The starting design was an antibody Fv that lay across a largely loop-built stretch of YaaA, the peroxide stress protein of Clostridium saccharobutylicum.

Target: MYSKSLYISLSKFSSFISCTFAEYKEDKIITKGTFAKMARGEMIRYMTEETIENISAIKNFNRLGYKYSEEKSNDKNIVFIR

Starting Fv: VH: EVQLVQSGPELKKPGASVKVSCKASGYTFTYYNINWVRQAPGQGLEWMGWILPFDGETTYADDFKGRFVFSLDTSVSTAYLQISSLKAEDTAVYYCERGNYFDNWGQGTLVTVSS VL: DIQVTQSPSSLSASVGDRVTITCITSTDVYHDLNWYQQKPGKVPKLLISGASTLQPGVPSRFSGSGSGTDFTLTISSLQPEDVATYYCLQNHGTSATFGQGTKVEIK

Residues are numbered sequentially along each chain, not by an antibody scheme. The heavy chain covered target Asn60 to Lys67 and reached out to Phe35, Met38, Glu42 and Arg82, while the light chain met Lys67, Glu70 and Glu71. All structures and binding outcomes here were computed predictions, not measurements. Each candidate was built on and compared with the best design so far, called the reference.

The first candidate, heavy-chain Tyr32→Lys with light-chain His31→Pro, greatly weakened predicted binding. The complex could not be modelled reliably. Tyr32 had rested against target Asn62 and Arg63, hydrogen-bonding to the latter, and His31 had bonded to target Glu70. Lysine would bring a positive charge toward the arginine, and proline cannot donate hydrogen bonds, so either swap could have been responsible.

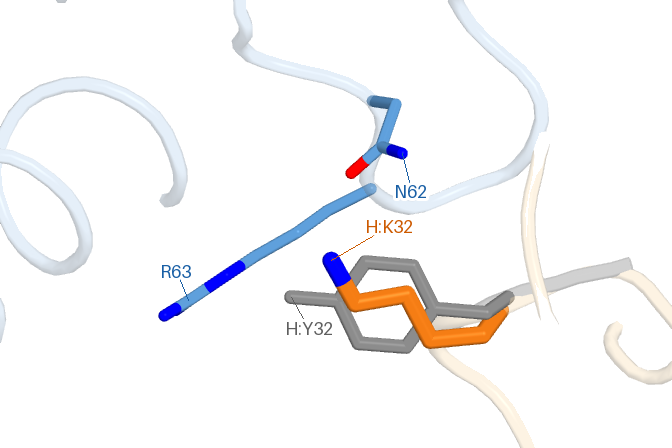
Heavy-chain Tyr32→Lys laid onto the earlier pose near target Asn62 and Arg63, with the old side chain gray, the new one orange and target residues blue. In every panel, a dashed line is a polar contact in that particular model; the text follows the consensus of the predictions, so the two can differ.

Heavy-chain Ile34→Met with light-chain Asn91→His and Thr94→Ser seemed to leave modelled complex formation about the same. Positions 34 and 94 made no lasting target contact before or after. His91 kept the hydrogen bond to target Lys67, which used the binder's backbone and so could plausibly survive a new side chain. The reference stayed.

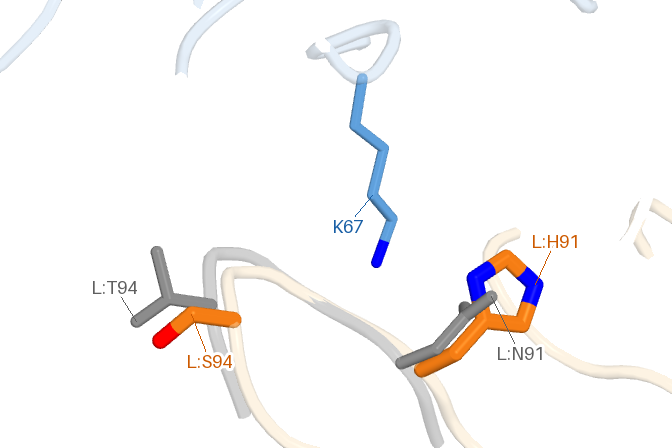
Light-chain Asn91→His and Thr94→Ser, with target Lys67.

After heavy-chain Glu57→Asp and light-chain Gly93→Lys, the binder was predicted to bind more tightly. The shorter Asp57 preserved the salt bridge to target Arg82. Lys93 retained glycine's backbone bond to target Lys67, while its long, charged side chain lay against Tyr24 and paired with Glu71. That added reach may have helped, though the swaps were not separated. Heavy-chain Tyr32 lost its bond to Arg63, and heavy-chain Asp55 its contact with Phe35. This candidate became the reference.

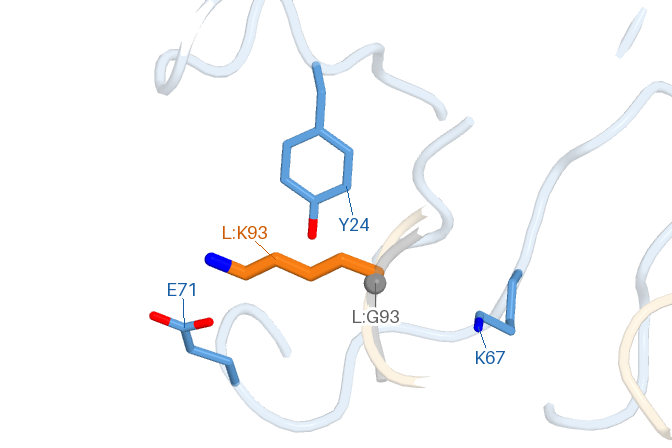
Light-chain Gly93→Lys, with target Tyr24, Lys67 and Glu71.

The heavy-chain swaps Tyr31→Arg and Asn100→His enhanced predicted affinity. In CDR-H1, Tyr31 had hydrogen-bonded to target Glu42. Arg31 formed salt bridges with both Glu42 and Glu49 and kept the backbone bond to Leu64, although it sat near the like charges of Arg45 and Arg63. In CDR-H3, His100 traded a bond to the target's Tyr66 backbone for one to Gly65, and spread its contact from Lys67 to Asn62 and Gly65. Either charge pairing or broader packing could explain the gain. Heavy-chain Tyr32 also regained its Arg63 bond and light-chain Asp32 paired with Lys67, while light-chain Lys93 lost its backbone bond. Both swaps were carried forward.

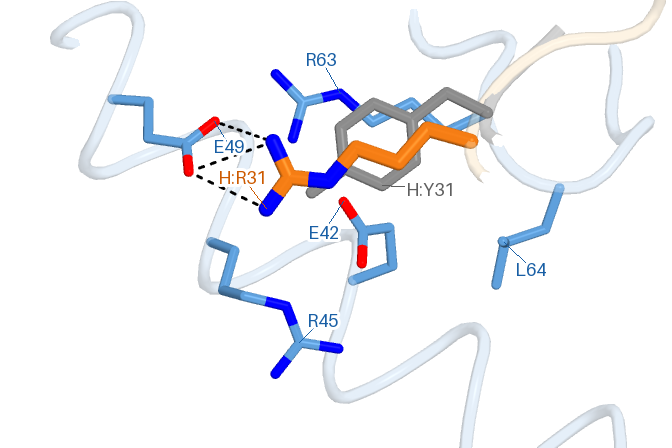
Heavy-chain Tyr31→Arg, with target Glu42, Arg45, Glu49, Arg63 and Leu64.

With light-chain His31→Tyr and Lys93→Leu, computed affinity was far lower than the reference's. No dependable binding mode emerged. His31 had bonded to target Glu70, where a longer ring might not fit, and Lys93 had lain against Tyr24. Leucine also removed a positive charge near an acidic part of the target. Both swaps were dropped.

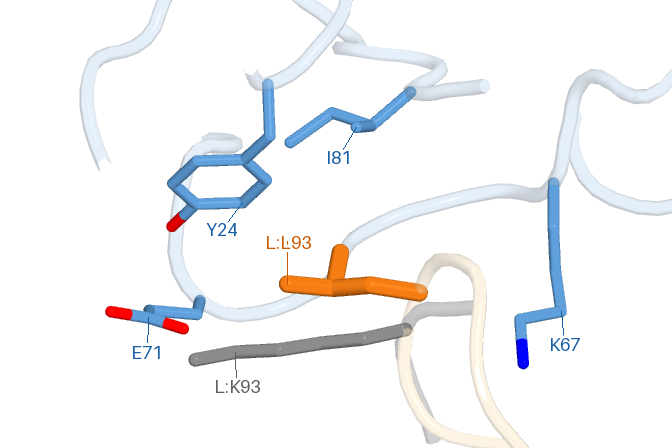
Light-chain Lys93→Leu, with target Tyr24, Lys67, Glu71 and Ile81.

Heavy-chain Leu52→Tyr with light-chain Asp32→Ser sharply weakened predicted binding. The antibody's placement became uncertain. Leu52 had sat against target Leu64 and Gly65, where tyrosine may have been too bulky, and serine gave up Asp32's salt bridge to target Lys67. Neither swap was kept.

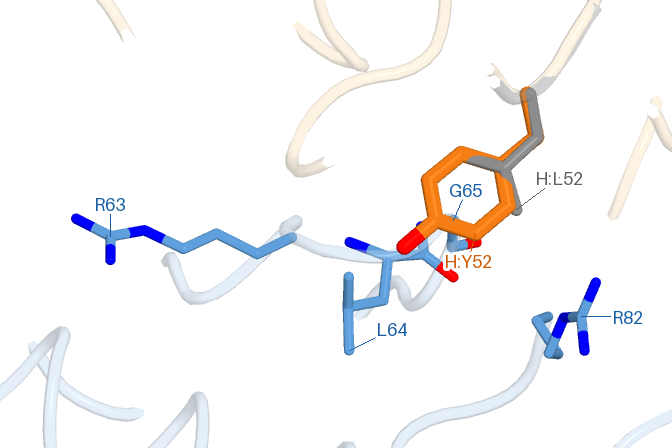
Heavy-chain Leu52→Tyr laid onto the earlier pose, with target Arg63, Leu64, Gly65 and Arg82.

Relative to the reference, light-chain Tyr30→Thr and Asn91→Gln seemed to strongly disfavor the modelled complex. Its geometry was too uncertain to read new contacts. Tyr30 had covered target Glu70 and Glu71, a span threonine could hardly match, and Asn91 had nestled against Lys67. Position 91 had already accepted histidine, which cast some suspicion on the lost ring, but the pair was rejected together.

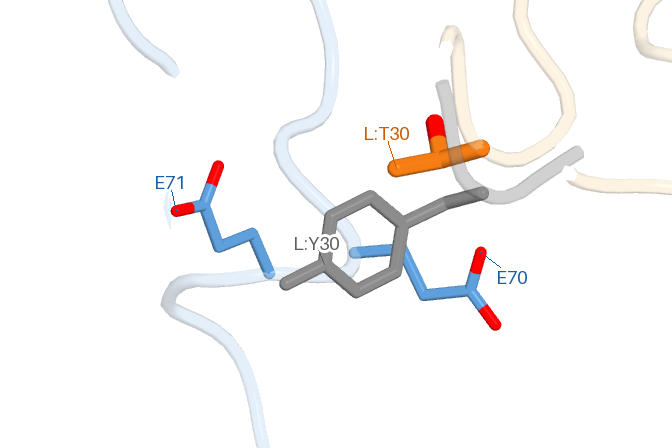
Light-chain Tyr30→Thr, with target Glu70 and Glu71.

After heavy-chain Thr30→Leu and Phe54→His with light-chain Asp32→Gln, the binder was expected to bind much as before. Position 30 only grazed target Leu64 either way. His54 kept phenylalanine's contacts with target Met38 and Leu64 but lost Phe35. Gln32 exchanged the Lys67 salt bridge for a hydrogen bond to the Tyr68 backbone and contact with Glu70. Light-chain His92 gained a backbone bond to Lys67, and light-chain Thr94 reached Arg82. Gains and losses may have cancelled, and the reference stood.

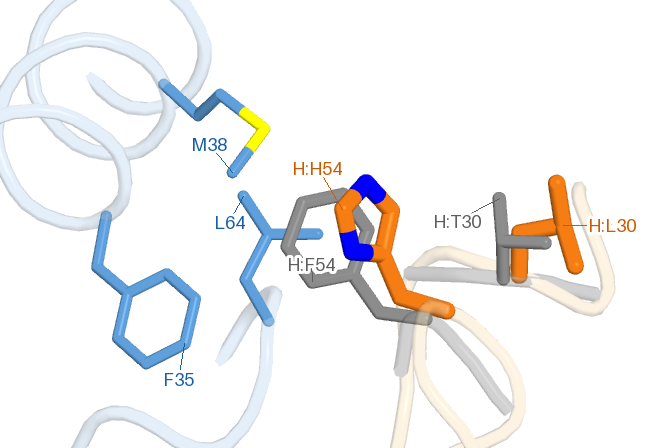
Heavy-chain Phe54→His and Thr30→Leu, with target Phe35, Met38 and Leu64.

The heavy-chain swaps Tyr32→Arg and Phe54→Tyr greatly reduced predicted affinity. They left no trustworthy arrangement of the complex. Like the earlier lysine, Arg32 replaced the ring beside target Asn62 and Arg63 with a positive charge. Tyr54 added a hydroxyl that may have crowded the greasy patch of target Phe35, Met38 and Leu64. Both were discarded.

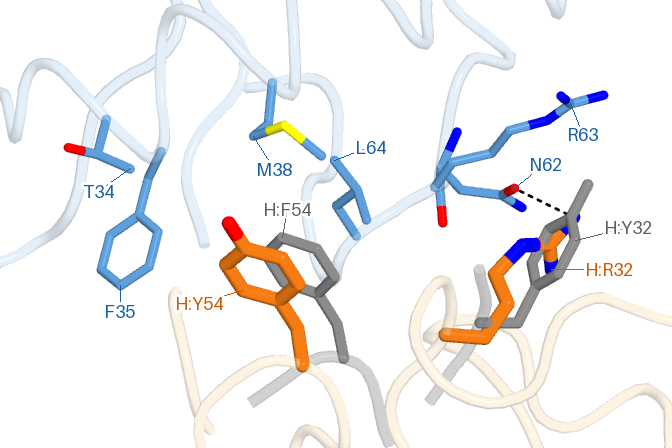
Heavy-chain Phe54→Tyr and Tyr32→Arg, with target Thr34, Phe35, Met38, Asn62, Arg63 and Leu64.

For heavy-chain Phe54→Trp with light-chain Tyr30→Asp, computed affinity was much lower than the reference's. The model could not settle on a placement. Tryptophan may have overfilled the same greasy patch, while aspartate replaced the ring over target Glu70 and Glu71 with a charge they would be expected to repel. The reference was unchanged.

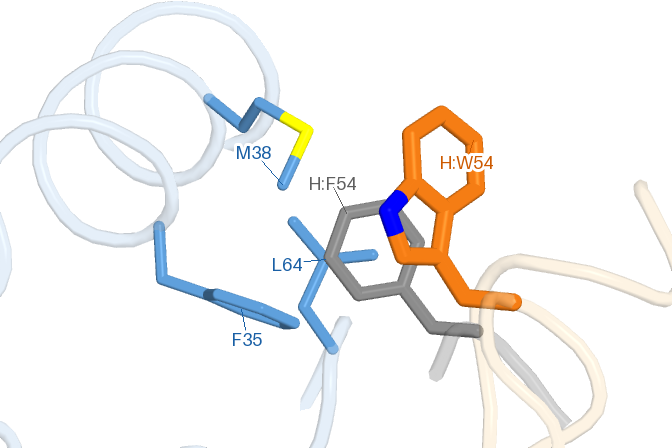
Heavy-chain Phe54→Trp, with target Phe35, Met38 and Leu64.

Heavy-chain Asn33→Ile and Phe54→His with light-chain Asp32→Gln strengthened predicted binding. His54 again lay against target Met38 and Leu64, and Gln32 again engaged Tyr68 and Glu70. Light-chain His92 and Lys93 gained backbone bonds to Lys67 and light-chain Thr94 met Arg82, while heavy-chain His100 lost its packing against Gly65. Because His54 and Gln32 had brought no gain alongside Leu30, the comparison pointed toward Ile33, at least in this combination. Yet isoleucine merely brushed Gly65, where asparagine had made no regular contact, so its contacts did not explain the improvement. All three swaps entered the reference.

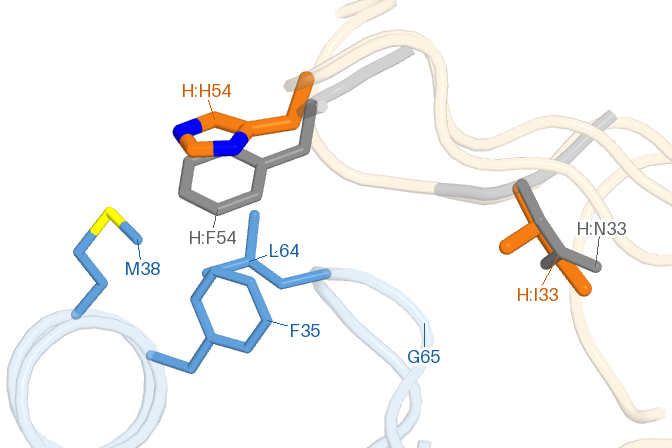
Heavy-chain Phe54→His and Asn33→Ile, with target Phe35, Met38, Leu64 and Gly65.

Heavy-chain Arg31→His and Ile33→Arg seemed to strongly disfavor the predicted complex. His31 still touched target Glu42 and Arg63 and added a backbone bond to Gly65, but the salt bridges to Glu42 and Glu49 disappeared. Arg33 only skimmed Gly65 and the similarly charged Arg82. Heavy-chain His100 picked up Tyr66, but heavy-chain Tyr32 lost its Arg63 bond, heavy-chain Tyr101 left Asn60, and light-chain Gln32 left Glu70. Poorer charge matching was a plausible cause, and the reference remained.

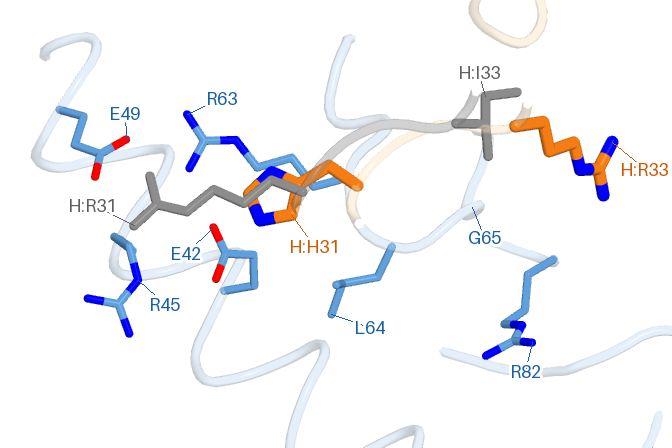
Heavy-chain Arg31→His and Ile33→Arg, with target Glu42, Arg45, Glu49, Arg63, Leu64, Gly65 and Arg82.

After heavy-chain Thr30→Leu and light-chain Ser95→Thr, predicted binding was essentially as before. Leu30, like threonine, was only marginally in reach of target Leu64, and neither residue at position 95 engaged the target consistently. These peripheral swaps were not adopted.

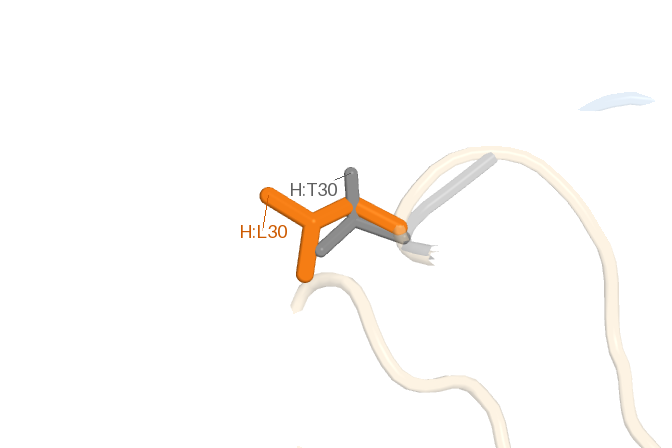
Heavy-chain Thr30→Leu, with no target residue close enough to be drawn.

The heavy-chain swaps Asp55→Gly and Tyr101→Gln steeply reduced computed affinity. Glycine abolished Asp55's salt bridge to target Arg82, and Gln101 scarcely reached Asn60, whereas the tyrosine ring had covered both Asn60 and Asn62. Heavy-chain Leu52 and His54 gained contact with Phe35, but His54 lost Leu64 and light-chain His92 lost its Lys67 bond. Removing either the charge or the ring could have loosened the fit, and neither swap was retained.

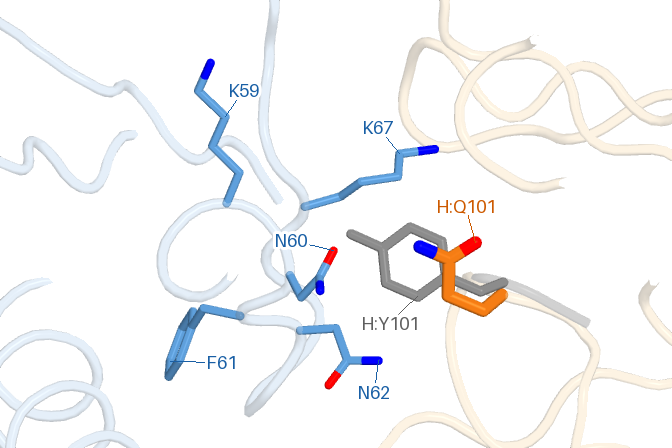
Heavy-chain Tyr101→Gln, with target Lys59, Asn60, Phe61, Asn62 and Lys67.

With light-chain Gln32→Asp and Asn91→Glu, predicted affinity was lower than the reference's. Asp32 gave up the contacts with target Tyr68 and Glu70 without recovering its former Lys67 salt bridge. Glu91 kept the backbone bond to Lys67 but no longer nestled against it. Light-chain His92 lost its Lys67 bond, heavy-chain Arg31 left Arg45, and heavy-chain Tyr101 left Asn60. Aspartate had served in earlier references, so the trouble may have been Glu91 or the combined negative charge near target Glu70. The reference held.

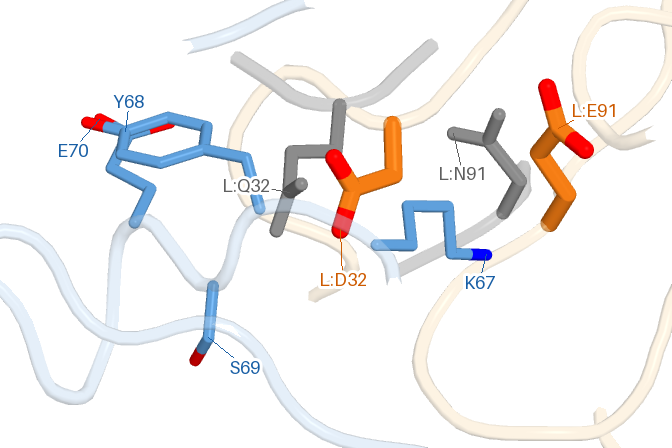
Light-chain Gln32→Asp and Asn91→Glu, with target Lys67, Tyr68, Ser69 and Glu70.

The best design overall was therefore the eleventh candidate, carrying heavy-chain Tyr31→Arg, Asn33→Ile, Phe54→His, Glu57→Asp and Asn100→His with light-chain Asp32→Gln and Gly93→Lys. Its predicted binding was far better than the start's, though confidence in the modelled interface was only moderate.

Final Fv: VH: EVQLVQSGPELKKPGASVKVSCKASGYTFTRYIINWVRQAPGQGLEWMGWILPHDGDTTYADDFKGRFVFSLDTSVSTAYLQISSLKAEDTAVYYCERGHYFDNWGQGTLVTVSS VL: DIQVTQSPSSLSASVGDRVTITCITSTDVYHQLNWYQQKPGKVPKLLISGASTLQPGVPSRFSGSGSGTDFTLTISSLQPEDVATYYCLQNHKTSATFGQGTKVEIK

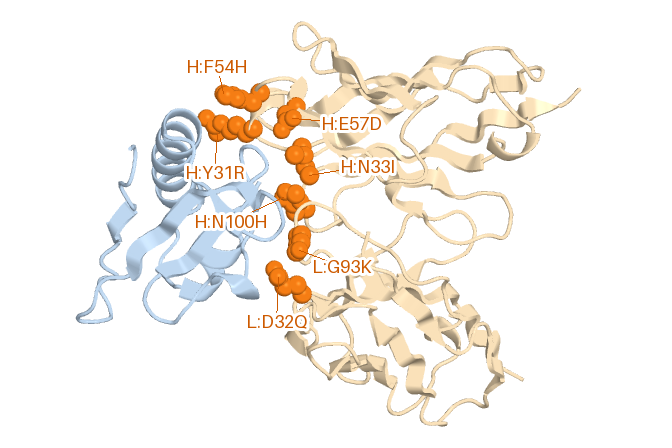
The final complex, with the target pale blue, the binder pale orange and side chains that differ from the start as orange spheres.

The predictions favored a binder that followed the target's loop backbone and matched the charges around it. On the heavy chain, that meant arginine at 31 for target Glu42 and Glu49, acids at 55 and 57 for Arg82, and tyrosines at 32 and 101 with histidine at 100 along Asn60 to Lys67. Leucine at 52 and a modest ring at 54 suited the patch around Leu64, with isoleucine nearby at 33. On the light chain, they favored Tyr30, His31 and a neutral Gln32 around target Glu70, backbone bonds from positions 91 to 93 to Lys67, and lysine at 93, which ended up against Tyr24 and paired with Asp27.

Since swaps always came in groups, the warnings were less certain for any single position. The predictions disfavored positive charge at heavy-chain 32 or 33, larger rings at heavy-chain 52 or 54, replacing light-chain His31, adding acids near target Glu70 and Glu71, and giving up the interface tyrosines at heavy-chain 32 and 101 or light-chain 30.